# Trigger factor ribosome-binding domain: antibody interface notes

Target, trigger factor ribosome-binding bacterial domain-containing protein: MIDISFEINGRRVDPHRMQDALEGAVLQSVKEKITSKIRNIRDQKTGLPPKIRVKGTSIRNLSFDIEGSEEVIKLVKEKLK

Starting design, an antibody Fv numbered sequentially along each chain: VH: QVQLKESGPGLVAPSQSLSITCTVSGFSLFLNVVNWVRQPPGKGLEWLGMIWFDGKASYNSALKSRLSISKDNSKSQVFLKMNSLHTDDTARYYCARRDSSGNVYWGQGTTLTVSS VL: DIQMTQSPASLSASVGETVTITCRASGNINNRLAWYQQKQGKSPQLLVYYADRLVDGVPSRFSGSGSGTQYSLKINSLQPEDFGSYYCQHDSLFSDTFGGGTKLEIK

Backbone model:
């Protein structure tokens, strides 16, 4: 399972527990789209999936940080371009 | 470095359609929302619409019936189309993007004149 | 759509004065409010986001405040480079709205 976390304005958020349900739905859609693009990427040595931190000052201006080996990071960046 | 650049027709007759292209570099359209904003000469800023990462667009409700925003992620381009132009649509048209740190990047804008 | 009423529409002030520009929203916008500066012939530049957060590099003489439906931009000790137009913006999930703008002119 791919680990995708969300951070808005420096605070970790859970899409299922946000006060604004529409914001939660947008973040869940982002999670699903990222997952569909990278679901099969694994570190060749450990077999572990990448970890993705999606961050921004609002849900409208997101970027991602990728945690994994250099090779995994390159693969993820290519898929999420 | 992040850049946005608008290109459009410059001069268009009333009742015709406008097409403007925003070409971006330094960021991916995959996770980024891009906005369209216009400014008539000597007047304030007016938000036109935005396009989301999944290709769905939101529009200024007063202009919604005449606007269409789309994109092509592989070409790094966002498109604005406006139908049934009026002389009141004369303005400078911008595309803009806010990054995850709160910085906002505007294109230089392109001027549209709607005149006979 | 939320409507933004910005006041005043124009303001004359001298270098060294302190000015305040206000923005009223037609409904609660939960601090989703930005302030922009636009100098003549230039693209707008963000000064403040999320009501009171200054963009890196913006002088500390600028400050944003407010909550709910009432928001303000304060400029302490005006400098010559501060003259121009200012806009508030509500940035909601599915729409944006700019205020009508404030032209800040040298007295």
């Amino acid at each position: 399972m791919i680990d995708i976390s969300f951070e808005i304005n420096g605070r970790r958020v859970d899409p299922h527990r946000m006060q604004d349900a529409l914001e939660g739905a947008v973040l869940q859609s982002v999670k699903e789209k990222i997952t569909s693009k990278i679901r099969n990427i694994r570190d060749q040595k450990t077999g572990l999936p990448p970890k993705i931190r999606v961050k921004g000052t609002s849900i409208r201006n997101l970027s991602f940080d990728i945690e994994g080996s250099e090779e995994v990071i390159k693969l993820v960046k290519e898929k999420l371009k | 470095q992040v850049q946005l650049k608008e290109s459009g027709p410059g001069l268009v007759a009333p009742s015709q359609s406008l097409s403007i292209t925003c070409t971006v570099s330094g960021f991916s359209l995959f996770l980024n929302v891009v906005n369209w904003v216009r400014q008539p000469p000597g007047k304030g800023l007016e938000w036109l619409g935005m396009i989301w990462f999944d290709g769905k667009a939101s529009y200024n409700s007063a202009l919604k019936s005449r606007l269409s925003i789309s994109k092509d992620n592989s070409k790094s381009q966002v498109f604005l189309k406006m139908n049934s132009l009026h002389t009141d649509d004369t303005a400078r048209y911008y595309c803009a993007r806010r990054d995850s740190s709160g910085n906002v990047y505007w294109g230089q804008g392109t001027t549209l004149t709607v005149s006979s | 759509d939320i409507q933004m009423t910005q006041s005043p529409a124009s303001l004359s002030a001298s270098v060294g004065e302190t000015v305040t520009i206000t923005c009223r929203a037609s409904g609660n916008i939960n601090n989703r409010l930005a302030w922009y500066q636009q100098k003549q012939g230039k693209s707008p530049q963000l000064l403040v986001y999320y009501a009171d957060r200054l963009v890196d590099g913006v002088p500390s003489r600028f400050s944003g405040s407010g909550s709910g439906t009432q928001y303000s931009l304060k400029i302490n000790s005006l400098q010559p480079e501060d003259f121009g137009s200012y806009y508030c913006q509500h940035d909601s999930l599915f729409s944006d709205t700019f205020g009508g703008g404030t032209k800040l002119e040298i007295k």

Every structure and every outcome on this page is computed by a model; none has been measured in an experiment.

## Heavy CDR-H2 and light CDR-L2

The first mutant joins two replacements, heavy F53E in CDR-H2 + light Y50K in CDR-L2. It is far inferior to the starting design by the score, so the starting design remains the best design so far. Heavy Phe53 rests against target Val26 and Val30, two greasy helical residues, while light Tyr50 has no steady contact with the target. The model does not place either new side chain reliably. A charged Glu is probably a poor match for the two valines, but the light-chain replacement came along too, so the blame cannot be assigned.

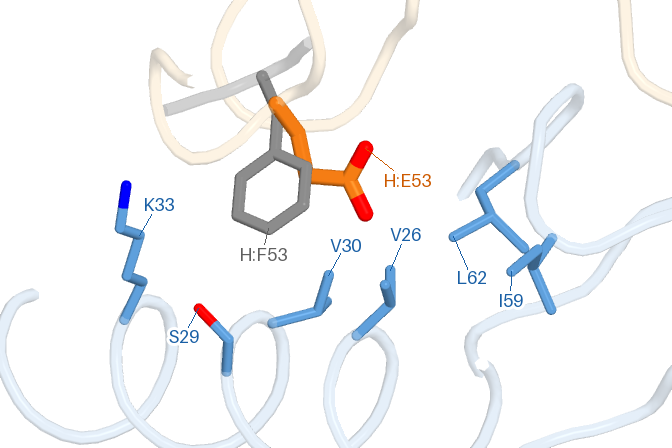
Close-up of heavy F53E, with the old side chain in gray, the new one in orange and target residues, including Val26, Val30 and Lys33, in blue. Here and below, any dashes link polar atoms that lie close in one sampled model; some don't hold up in repeat predictions, and the text doesn't count them.

## Heavy CDR-H3 and CDR-H1 along the strands

Heavy S100D changes a CDR-H3 residue. Predicted affinity is about level with the best design so far, and the replacement is not carried forward. Ser100 bonds backbone to backbone with target Thr57 and also hydrogen-bonds to Ser63. Asp100 keeps the Ser63 bond and adds a salt bridge to Lys55, but the Thr57 bond goes, as does a hydrogen bond from light Arg53 to target Asn9. The new charge pairing and the lost bonds may roughly cancel.

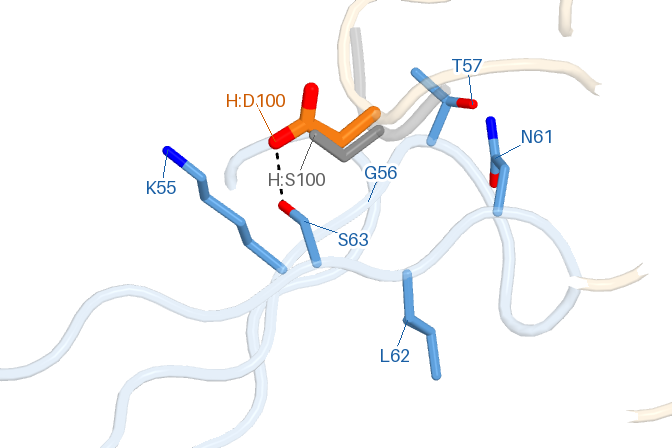
Close-up of heavy S100D beside target Lys55, Thr57 and Ser63.

Next come heavy S28R in CDR-H1 + light D96E in CDR-L3. This mutant is expected to be a weaker binder than the best design so far, which stays unchanged. Before the change, heavy Ser28 sits against target Lys81 and light Asp96 forms a salt bridge with target Arg60. Neither new side chain has a dependable position in the model. Arg28 would bring positive charge towards a lysine, a likely handicap; Glu96 keeps its negative charge but is longer. The pair does not show which replacement matters more.

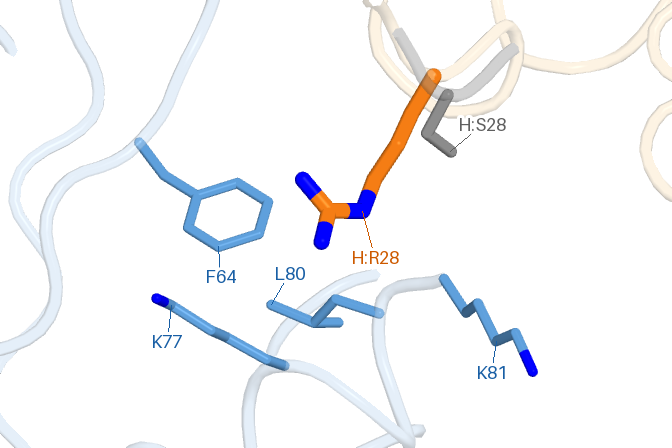
Close-up of heavy S28R near target Phe64, Leu80 and Lys81.

Heavy S100L returns to the CDR-H3 serine, and predicted affinity decreases. The best design so far keeps Ser100, with its bonds to target Thr57 and Ser63. The pose of Leu100 is too uncertain to say what it touches. Still, a leucine side chain cannot hydrogen-bond, which probably counts against it next to Ser63.

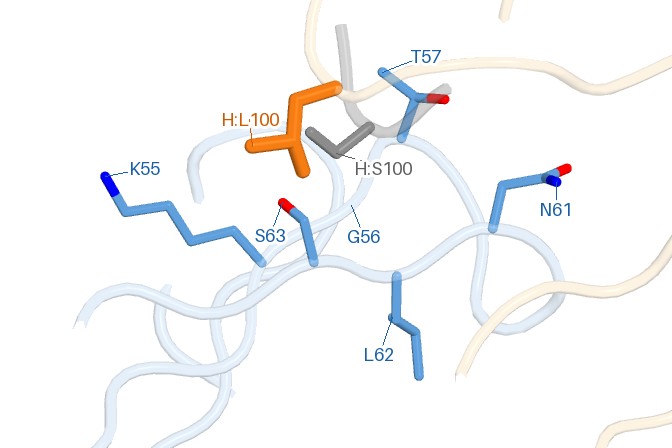
Close-up of heavy S100L beside target Lys55, Thr57 and Ser63.

Heavy L31K in CDR-H1 + light D96N in CDR-L3 make the next mutant, and by the score it is far inferior. Neither replacement is kept. Heavy Leu31 lies against target Leu62, Ser63 and Phe64, and light Asp96 holds its salt bridge to Arg60. The model gives no trustworthy placement for Lys31 or Asn96. Both swaps look unfavorable on paper: a charge arrives in a largely greasy spot, and a neutral Asn cannot form a salt bridge with Arg60. Their shares of the loss cannot be separated.

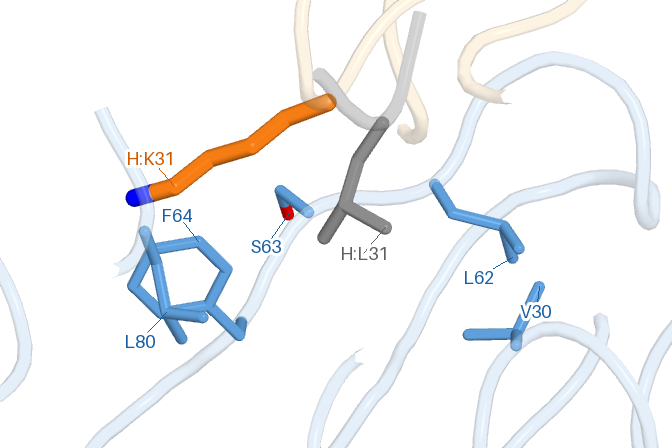
Close-up of heavy L31K, laid onto the earlier design's pose, near target Leu62, Ser63 and Phe64.

## Light CDR-L3 beside Arg60

Light D91S replaces an acidic CDR-L3 residue with a small polar one. This mutant is far superior by the score and becomes the best design so far, so Ser91 is carried forward. The contacts do not explain the size of the gain: Asp91 and Ser91 each make only slight contact with target Arg60, and light Arg53 even loses its hydrogen bond to Asn9. One possible reading is that a second acid is unnecessary here, since light Asp96 already pairs with Arg60.

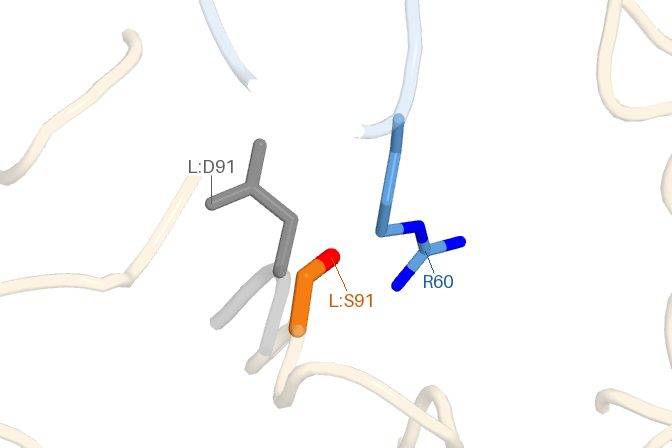
Close-up of light D91S next to target Arg60.

## Heavy positions 53 and 100

Heavy F53W trades one aromatic side chain in CDR-H2 for a larger one. The score hardly separates the two designs, and Phe53 stays. In the best design so far, Phe53 touches target Val26, Ser29 and Val30; Trp53 gives up Val26, keeps the other two and reaches Lys33. Both side chains are large and aromatic, which probably explains why they fare alike.

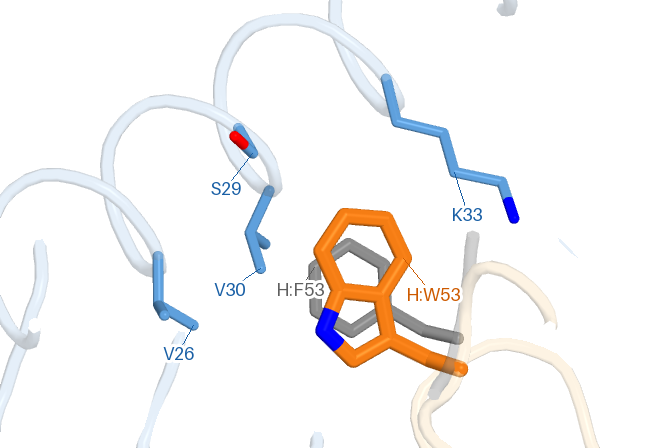
Close-up of heavy F53W over target Val26, Ser29, Val30 and Lys33.

With heavy S100N, one polar CDR-H3 side chain replaces another, yet the mutant is expected to be a weaker binder. Ser100 therefore remains. Asn100 keeps the hydrogen bond to target Ser63 but loses the backbone bond to Thr57, while heavy Trp52 gains contact with Val26. The larger Asn side chain may fit less comfortably, though the lost Thr57 bond cannot be the whole story, because S100D lost it as well and came out level.

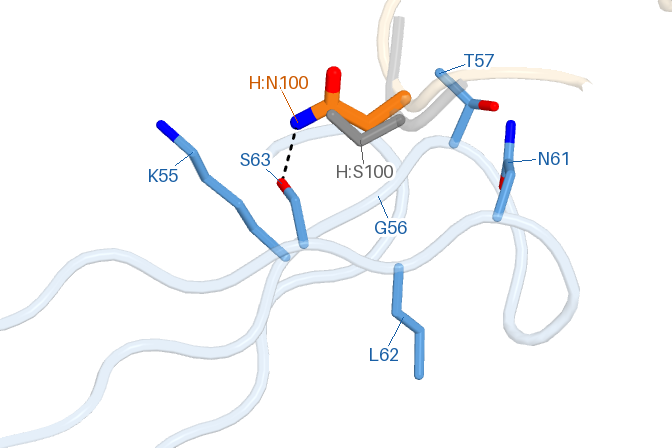
Close-up of heavy S100N beside target Lys55, Thr57 and Ser63.

## Light CDR-L3 and its heavy neighbors

Light L93N puts a polar side chain where CDR-L3 has a greasy one. The result is inferior by the score, and Leu93 is retained. Leu93 covers target Leu22, Glu23, Val26 and Ile59. Asn93 gains a hydrogen bond to Glu23 and still touches Ile59, but lets go of Leu22 and Val26. Elsewhere, heavy Trp52 picks up Ile59, heavy Leu31 loses Leu62, and heavy Ser100 loses its bond to Thr57. The new polar bond probably does not repay the lost greasy contact.

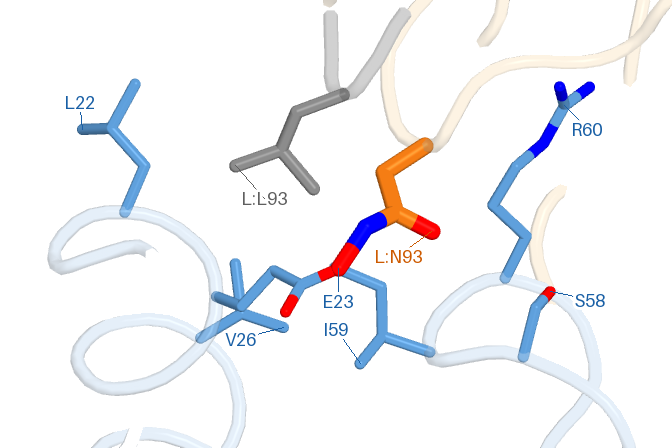
Close-up of light L93N among target Leu22, Glu23, Val26 and Ile59.

Heavy F53H keeps a ring in CDR-H2 but makes it smaller and more polar. Predicted affinity decreases sharply, and Phe53 stays in the best design so far. His53 hydrogen-bonds to target Ser29 and touches Val30 and Lys33, while contact with Val26 disappears. Heavy Leu31 also loses Leu62, and heavy Ser100 loses its Thr57 bond. F53W gave up Val26 too without falling behind, so the polarity and smaller size of His are the likelier problem.

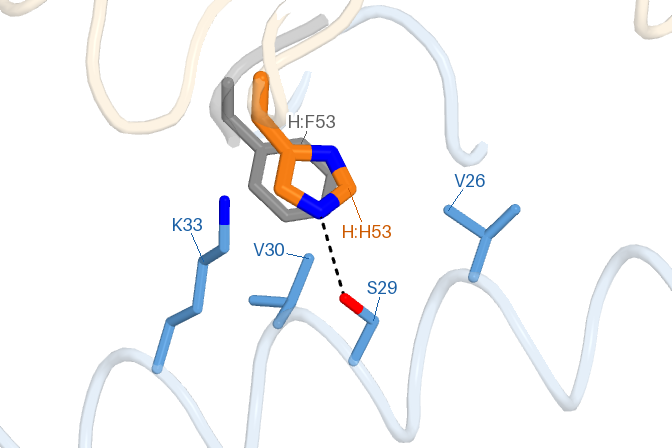
Close-up of heavy F53H over target Val26, Ser29, Val30 and Lys33.

Light S92Y introduces a bulky aromatic residue into CDR-L3. It is expected to be a weaker binder, so Ser92 is kept. The backbone of Ser92 hydrogen-bonds to target Arg60; Tyr92 instead contacts and hydrogen-bonds to Asp20. The backbone of light Ser91 takes up a bond to Arg60, but heavy Asn35 loses its own. Heavy Trp52 gains Ile59 and light Tyr49 gains Thr57, while heavy Leu31 loses Leu62 and heavy Ser100 its Thr57 bond. The larger side chain probably disturbs an arrangement that suits a small one.

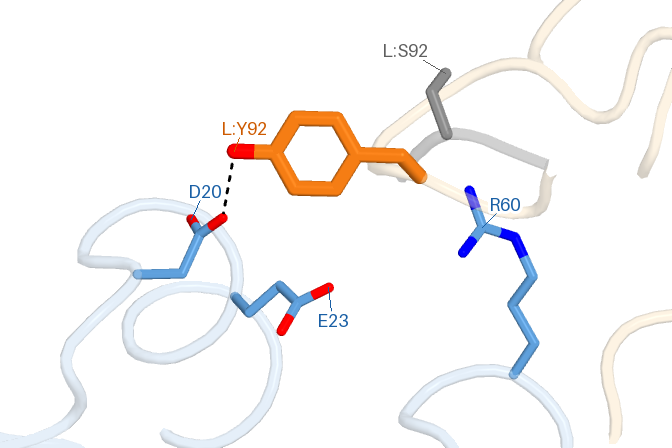
Close-up of light S92Y near target Asp20, Glu23 and Arg60.

Heavy G102A in CDR-H3 + light F94Y in CDR-L3 are two modest changes in size and polarity. Together they are inferior by the score, and neither is adopted. Gly102 lightly touches target Thr57 and Asn61, and Ala102 only Thr57; Phe94 grazes Leu22, whereas Tyr94 grazes Val26. Such small shifts do not explain the result or show which replacement is responsible.

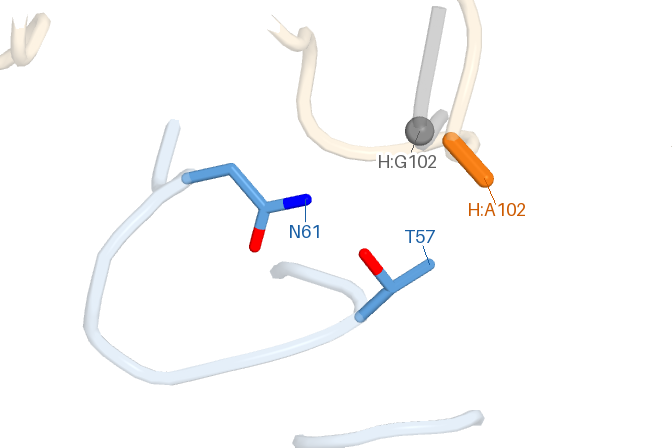
Close-up of heavy G102A near target Thr57 and Asn61.

## Heavy positions 55 and 98

Heavy G55D in CDR-H2 + heavy R98V in CDR-H3 add an acid and remove a base. Predicted affinity increases plainly, and this mutant becomes the best design so far, with both replacements carried forward. Asp55, like Gly55 before it, has no steady contact with the target, and Val98 remains against target Asn61 just as Arg98 was. The contacts therefore leave the gain unexplained. Both changes make the binder less positive, which may suit a target surface bearing Lys33, Lys55, Arg60 and Lys81, but their separate effects are unknown.

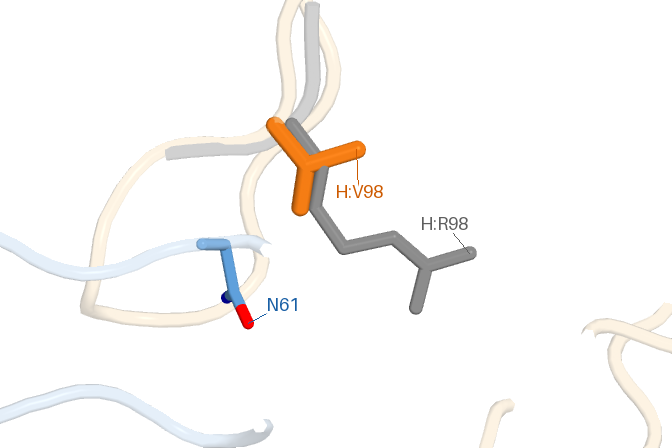
Close-up of heavy R98V next to target Asn61.

## Paired changes across heavy and light

Heavy F53W in CDR-H2 + light R32Y in CDR-L1 give a mutant that is inferior by the score, leaving Phe53 and Arg32 in place. Trp53 keeps target Val30 and Lys33 but loses Ser29. Light Arg32 forms a salt bridge with target Glu23, which the uncharged Tyr32 only grazes. Heavy Phe30 gains Phe64, heavy Ser100 gains contact with Ser63 and light Tyr49 gains Thr57, while heavy Leu31 loses Leu62. Since F53W alone came out level in an earlier background, the lost salt bridge is a reasonable suspect, not a proven cause.

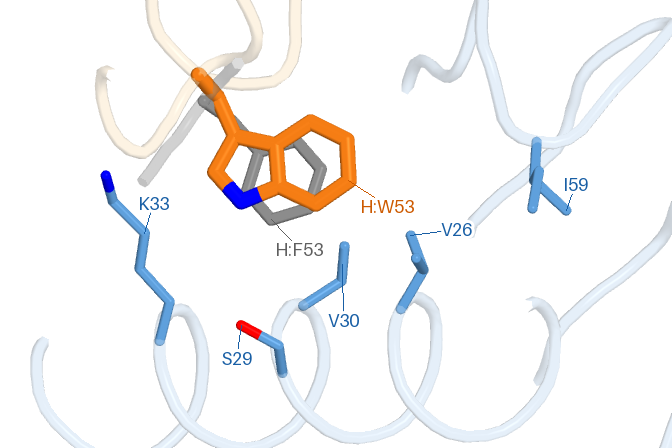
Close-up of heavy F53W over target Val26, Ser29, Val30 and Lys33.

Heavy S100M in CDR-H3 + light L93I in CDR-L3 follow. This mutant is expected to be a much weaker binder, and the best design so far is unchanged. Met100 keeps its contact with target Lys55 and the backbone bond to Thr57 but loses the hydrogen bond to Ser63, which its side chain is poorly suited to replace. Ile93 touches the same Leu22, Glu23 and Ile59 as Leu93. Heavy Ser28, Leu31 and Phe53 also lose contacts with Lys81, Leu62 and Ser29. The Ser63 loss may contribute, but the pair leaves Ile93 under suspicion too.

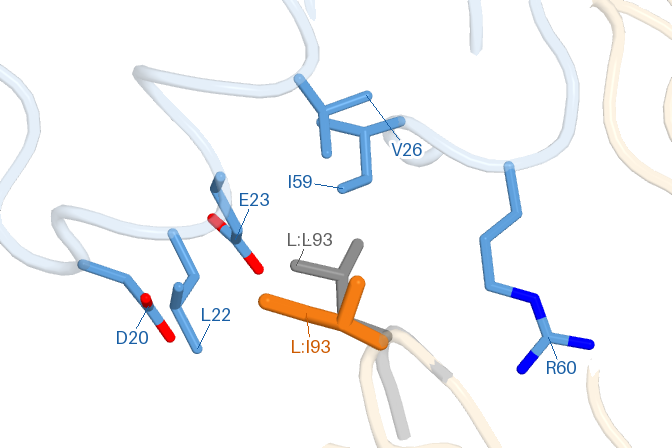
Close-up of light L93I among target Leu22, Glu23, Val26 and Ile59.

Heavy F53W in CDR-H2 + light S92G in CDR-L3 pair a familiar aromatic swap with the loss of a small side chain. By the score the mutant is inferior, and neither replacement is kept. Trp53 meets the same target residues as Phe53: Ser29, Val30 and Lys33. Gly92 retains the backbone bond to Arg60. Light Leu93 loses Glu23, and light Ser95 loses its backbone bond to Arg60. Those losses fit a weaker prediction, but do not reveal which replacement causes them.

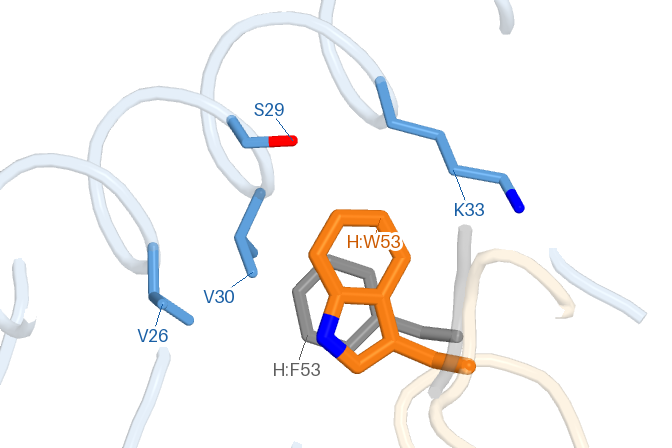
Close-up of heavy F53W over target Val26, Ser29, Val30 and Lys33.

## The overall best design

The overall best design carries light D91S + heavy G55D + heavy R98V. It is far superior to the starting design by the score, though its modelled interface is only moderately confident.

Final design: VH: QVQLKESGPGLVAPSQSLSITCTVSGFSLFLNVVNWVRQPPGKGLEWLGMIWFDDKASYNSALKSRLSISKDNSKSQVFLKMNSLHTDDTARYYCARVDSSGNVYWGQGTTLTVSS VL: DIQMTQSPASLSASVGETVTITCRASGNINNRLAWYQQKQGKSPQLLVYYADRLVDGVPSRFSGSGSGTQYSLKINSLQPEDFGSYYCQHSSLFSDTFGGGTKLEIK

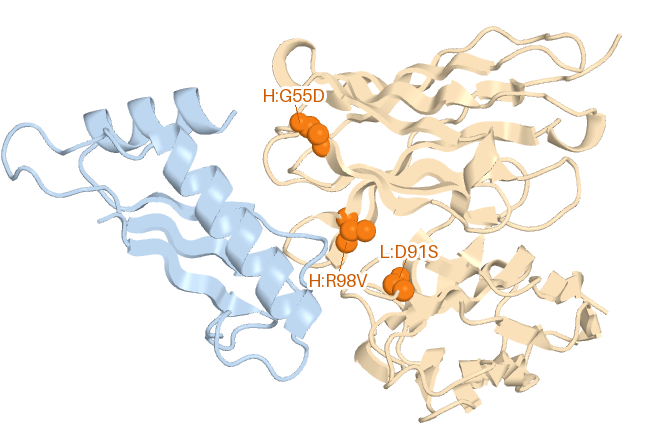
The whole final complex, with the target in pale blue, the binder in pale orange and the side chains that differ from the start as orange spheres.

## What this target wants from a binder

The predictions favor a large, greasy aromatic at heavy 53, over target Ser29, Val30 and Lys33. Phe is the safest choice: Trp is level alone but sits in two weaker pairs, His does much worse, and Glu fails in a pair. Heavy 31 and light 93 appear to want Leu, against Leu62 and Phe64 and against Leu22 and Ile59 respectively. Asn at light 93 is unfavorable by itself; Lys at heavy 31 and Ile at light 93 were tried only in losing pairs.

At heavy 100, small and polar Ser is favored for its bonds to Thr57 and Ser63. Asp is a plausible alternative, while Leu and Asn are predicted to be worse and Met appears in a much weaker pair.

Around Arg60, the predictions favor keeping the acid at light 96, Ser at light 91 and small Ser at light 92. Arg at light 32 is worth keeping for its salt bridge to Glu23. The evidence for light 96 and light 32 comes only from paired changes. Asp55 and Val98 in the heavy chain are favored together, with their individual value unresolved.

The main things to avoid are polar or charged side chains in the greasy contacts, bulk at light 92, and extra positive charge near Lys81, the last a caution from a single paired trial.